Designing a nanobody against a DUF861 domain-containing protein

The target is a DUF861 domain-containing protein from Alphaproteobacteria.

Target sequence: MTSRTILHQTDITNAPLIPAGQRKGRGAGDPQLRVMPIDTGSSGRIGLWECAPGGWPVIDRIDTEVCYTLSGRATLTDQDSGWAVEVAQGDLVILSVGWTCRWDVISPVTNIYVIF

Starting nanobody, numbered sequentially along the chain: DVQLVESGGGSVQAGGSLRLSCAASGKILSKLALGWFRQAPGKEREGVAAGSGDGDWAYYADSVKGRFTVSLDNAENTVYLQMNSLKPEDTALYYCAAAPDPLYFVRFRRFVAYWGQGTQVTVSS

All structures and binding effects here were predicted by computation, not measured.

Trial 1. L103->Y and F111->K, both in CDR3, strengthened the modelled interaction. L103 had touched target V35 and Y113. Tyrosine kept both, reached target A20 and P37, and hydrogen-bonded to target W49, which leucine's side chain cannot do. Position 111 left target S42 and S43 for a salt bridge with target D39, while binder R110 lost its own bridge there. Either mutation could have helped, and the pair became the reference, the best design so far.

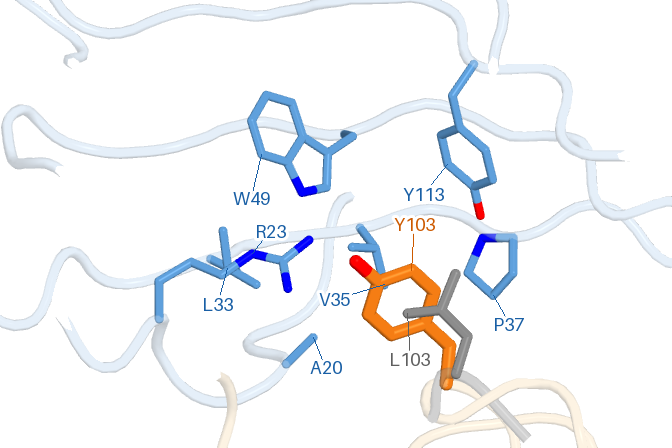
L103->Y near target A20, V35, P37, W49 and Y113, with the old side chain gray, the new orange and the target blue. Throughout, dashed lines are the polar contacts of just the one model drawn; only those that persist from model to model count as bonds in the text.

Trial 2. With W57->N in CDR2 and P100->Y in CDR3, the modelled interaction became much weaker. W57 had hydrogen-bonded to the backbone of target A20, while P100 only grazed target R45. The variant could not be placed reliably, so lost tryptophan bulk and lost proline rigidity were only possible explanations.

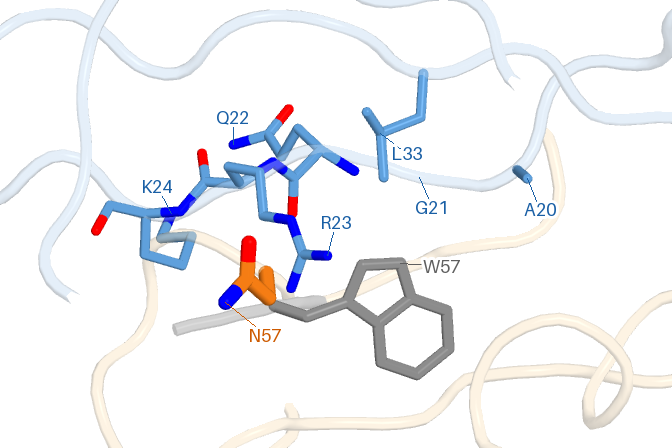
W57->N on the reference pose, near target A20, Q22 and R23.

Trial 3. A58->I in CDR2 and Y104->D in CDR3 gave a stronger modelled interaction. Position 58 kept its backbone hydrogen bond with target Q22, and the larger side chain now lay against Q22 and K24, plausibly using their aliphatic stems. Neither residue at 104 made lasting contact. Binder D56 also switched its salt bridge from target R23 to R26 and met P57, so isoleucine could not take sole credit. Both mutations entered the reference.

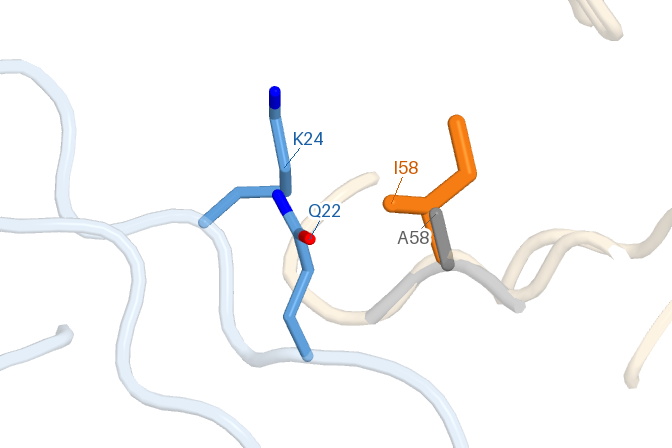
A58->I beside target Q22 and K24.

Trial 4. Combining D56->N in CDR2 with F108->L in CDR3 made the modelled interaction stronger. Position 56 still touched target P57 and hydrogen-bonded, backbone to backbone, with target K24. It traded the salt bridge with target R26 for a hydrogen bond to the P57 backbone, which an amide can donate and a carboxylate cannot. Position 108 had no stable contact before or after, making asparagine the likelier contributor. Both were kept.

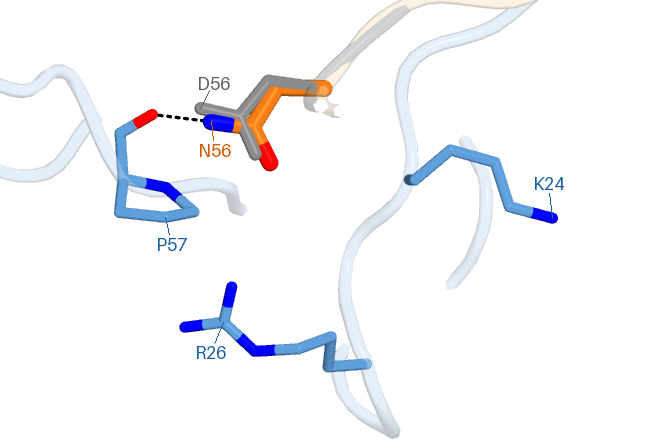
D56->N among target K24, R26 and P57.

Trial 5. D101->F and R107->A, both in CDR3, weakened the modelled interaction sharply. D101 had rested against target R45, and R107 against target I18. The pair removed an acid near a positive charge and shortened a long contacting side chain, but no dependable pose emerged to show which mattered.

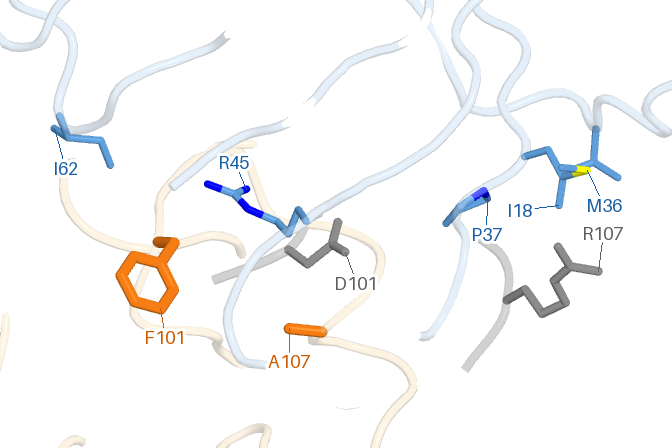
D101->F and R107->A on the reference pose, near target I18, P37 and R45.

Trial 6. After N56->D in CDR2 and R109->P in CDR3, the modelled interaction was weaker. Aspartate regained the salt bridge with target R26 but gave up the hydrogen bond to target P57. Proline lost R109's contact with target P37, and binder R107 shifted there from target I18. This fitted a preference for asparagine at 56, although proline could equally have been responsible.

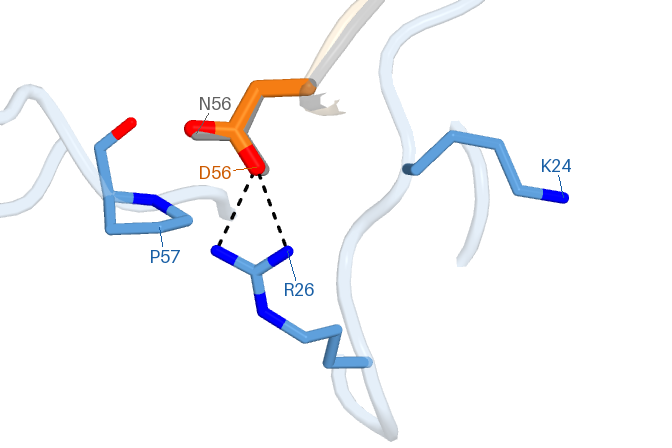
N56->D among target K24, R26 and P57.

Trial 7. Pairing D101->F with R109->P, both in CDR3, weakened the modelled interaction. Phenylalanine kept target R45 and added D63 and I115, and new salt bridges joined binder K31 and D104 to target D60 and R45, respectively. However, position 109 lost target P37, binder Y103 lost target A20 and P37, and binder V106 lost target I18. The loss of this nonpolar packing apparently outweighed the gains.

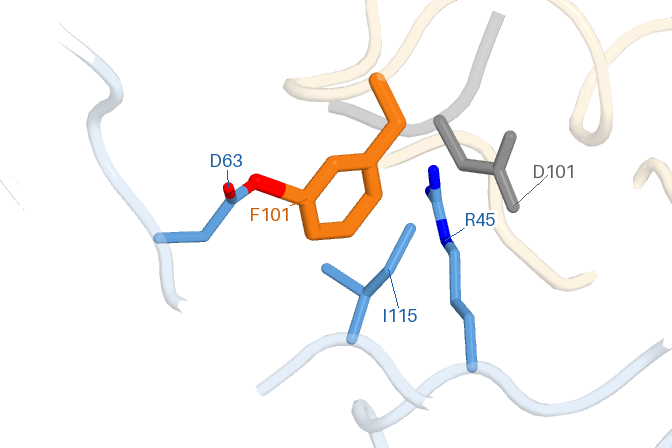
D101->F near target R45, D63 and I115, with the old binder laid onto the new pose.

Trial 8. I28->D in CDR1 together with D101->F in CDR3 left the modelled interaction far weaker, with no trustworthy pose. I28 had made no consistent target contact, whereas D101 had touched target R45. All three variants carrying F101 had fallen below the reference, which suggested a poor fit, though each contained a second mutation.

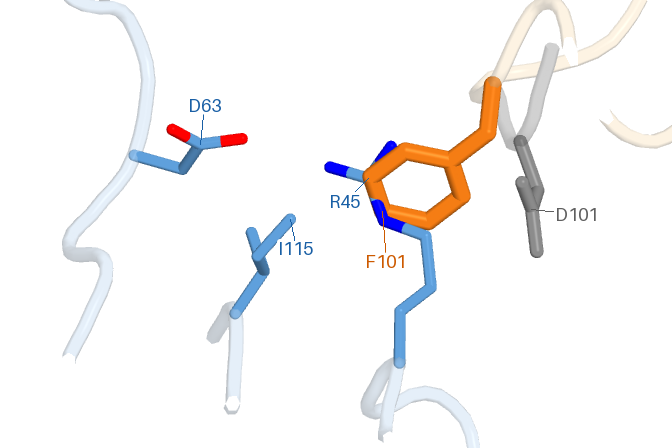
D101->F on the reference pose, near target R45, D63 and I115.

Trial 9. N56->Q and W57->Y, neighbors in CDR2, greatly weakened the modelled interaction. The original residues had hydrogen-bonded to the target backbone at K24, P57 and A20. The variant's placement was uncertain, but a longer amide or a different ring may have missed these fixed partners. Even conservative mutations can upset such geometry.

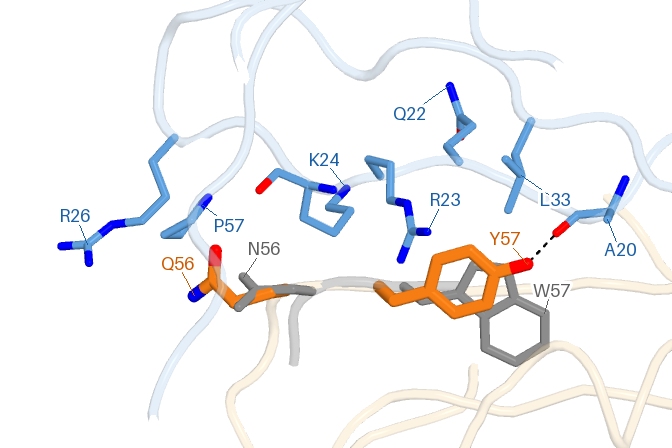
N56->Q and W57->Y near target A20, K24, R26 and P57.

Trial 10. G55->W in CDR2 and R107->A in CDR3 produced a weaker modelled interaction. Glycine had skimmed target K24, and tryptophan merely skimmed K24 and R26. Alanine only brushed target I18 and P37, where arginine had packed against I18, and binder I58 lost its packing on target Q22. The added bulk seemingly did little to offset these losses.

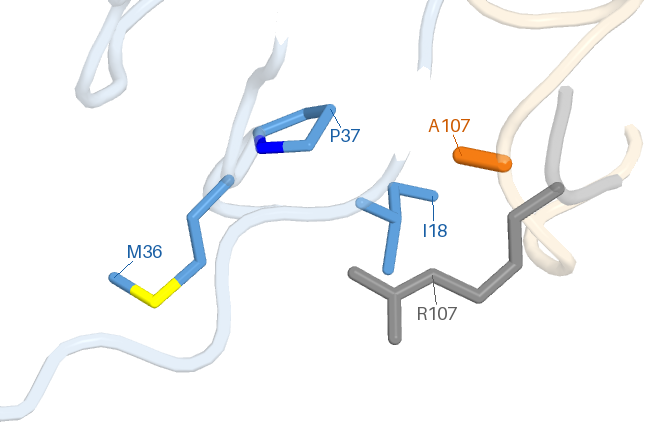
R107->A near target I18, M36 and P37.

Trial 11. With I58->V in CDR2 and Y103->S in CDR3, the modelled interaction weakened substantially. Valine preserved the contacts with target Q22 and K24. Serine hardly reached target A20 and V35, and lost both target P37 and the hydrogen bond to target W49. Binder W57 gained a contact with target L33. The missing tyrosine was the likelier cause, since serine offers a hydroxyl without the ring's reach or surface.

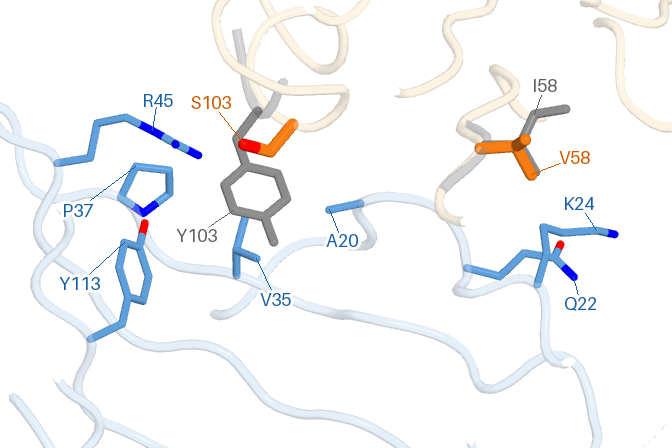
Y103->S and I58->V near target A20, Q22, K24, V35 and P37.

Trial 12. D101->G and Y103->M, both in CDR3, made the modelled interaction much weaker. No convincing pose was found. Glycine had no side chain to meet target R45, and methionine, although hydrophobic, lacked the hydroxyl that had bonded to target W49. Either loss could have contributed.

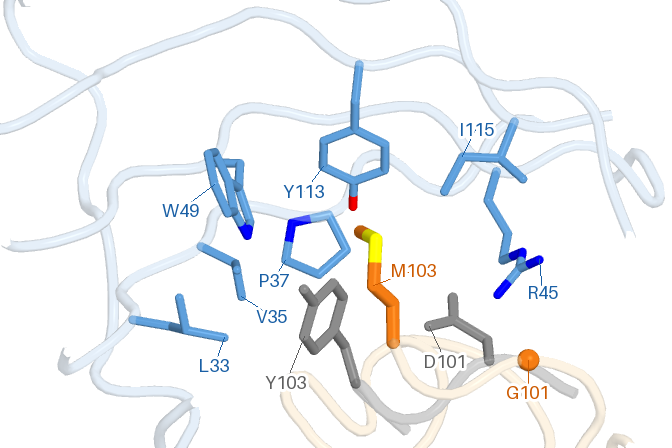
Y103->M and D101->G on the reference pose, near target V35, R45 and W49.

Trial 13. Introducing K31->E in CDR1 and Y59->K in CDR2 caused a large drop in the modelled interaction's strength. K31 had leaned on target I62, and Y59 had covered target A20 and G21. The variant had no reliable placement, but lysine would plausibly cover these small residues less well than a flat ring.

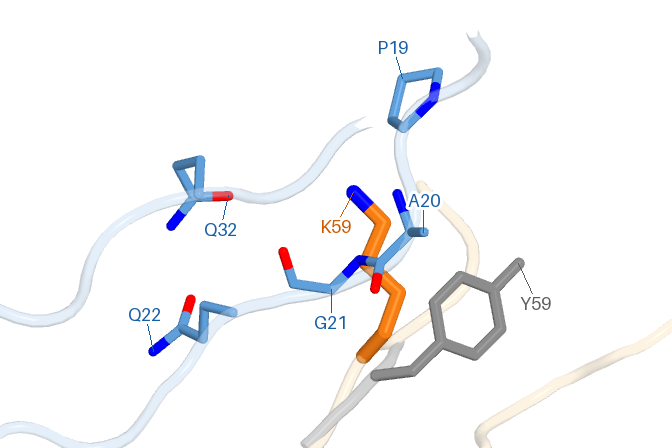
Y59->K on the reference pose, near target P19, A20 and G21.

Trial 14. K31->W and Y59->H, at the same two positions, also gave a far weaker modelled interaction and an unresolved pose. Tryptophan may have crowded target I62, or the smaller, more polar histidine may have covered target A20 and G21 poorly. Because these positions always changed together, their roles could not be separated.

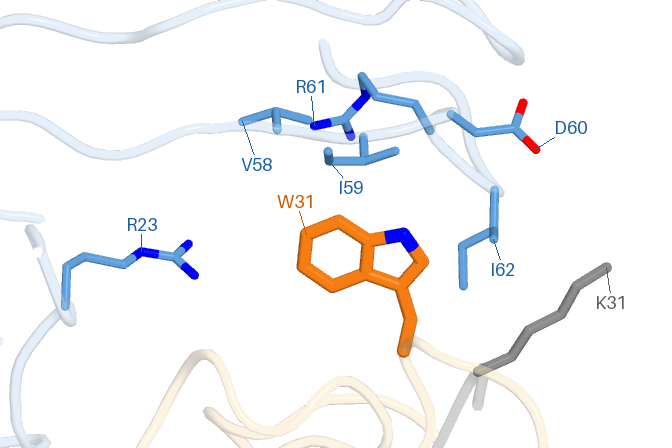
K31->W on the reference pose, near target I59, D60 and I62.

Trial 15. Under G55->P and I58->A, both in CDR2, the modelled interaction became markedly weaker, and the binder could not be positioned with confidence. Alanine removed the bulk that had met target Q22 and K24. Position 55 had scarcely touched K24, but alanine at 58 had been compatible with a pose earlier, so proline may have distorted the loop.

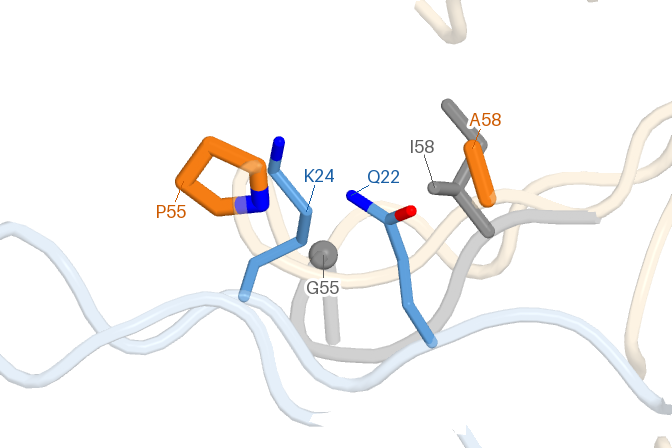
I58->A and G55->P on the reference pose, beside target Q22 and K24.

The best design came from trial 4 and carried D56->N, A58->I, L103->Y, Y104->D, F108->L and F111->K. Its modelled interaction was much stronger than the starting nanobody's, with moderate confidence in the predicted interface.

Final sequence: DVQLVESGGGSVQAGGSLRLSCAASGKILSKLALGWFRQAPGKEREGVAAGSGDGNWIYYADSVKGRFTVSLDNAENTVYLQMNSLKPEDTALYYCAAAPDPYDFVRLRRKVAYWGQGTQVTVSS

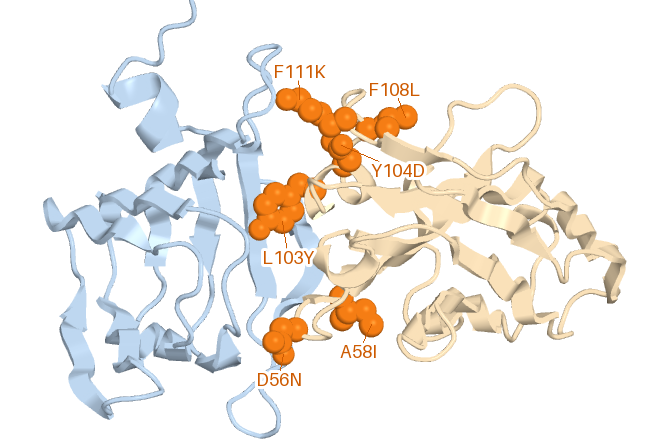
The whole final complex, with the target pale blue, the binder pale orange and side chains differing from the start as orange spheres.

Although mutations were only tested in pairs, the predictions favored two anchors. In CDR2, they favored an amide at 56 for the backbone of target P57, tryptophan at 57 for target A20, a branched aliphatic at 58 against target Q22 and K24, and tyrosine at 59 over target A20 and G21. In CDR3, they favored tyrosine at 103, packing against target A20, V35 and P37 while hydrogen-bonding to W49. Supporting contacts came from binder K31 on target I62, D101 on R45, V106 and R107 on I18, and R109 on P37. The predictions argued against shrinking 57 or 103, replacing the acid at 101, placing proline at 55 or 109, and trading nonpolar packing for extra salt bridges.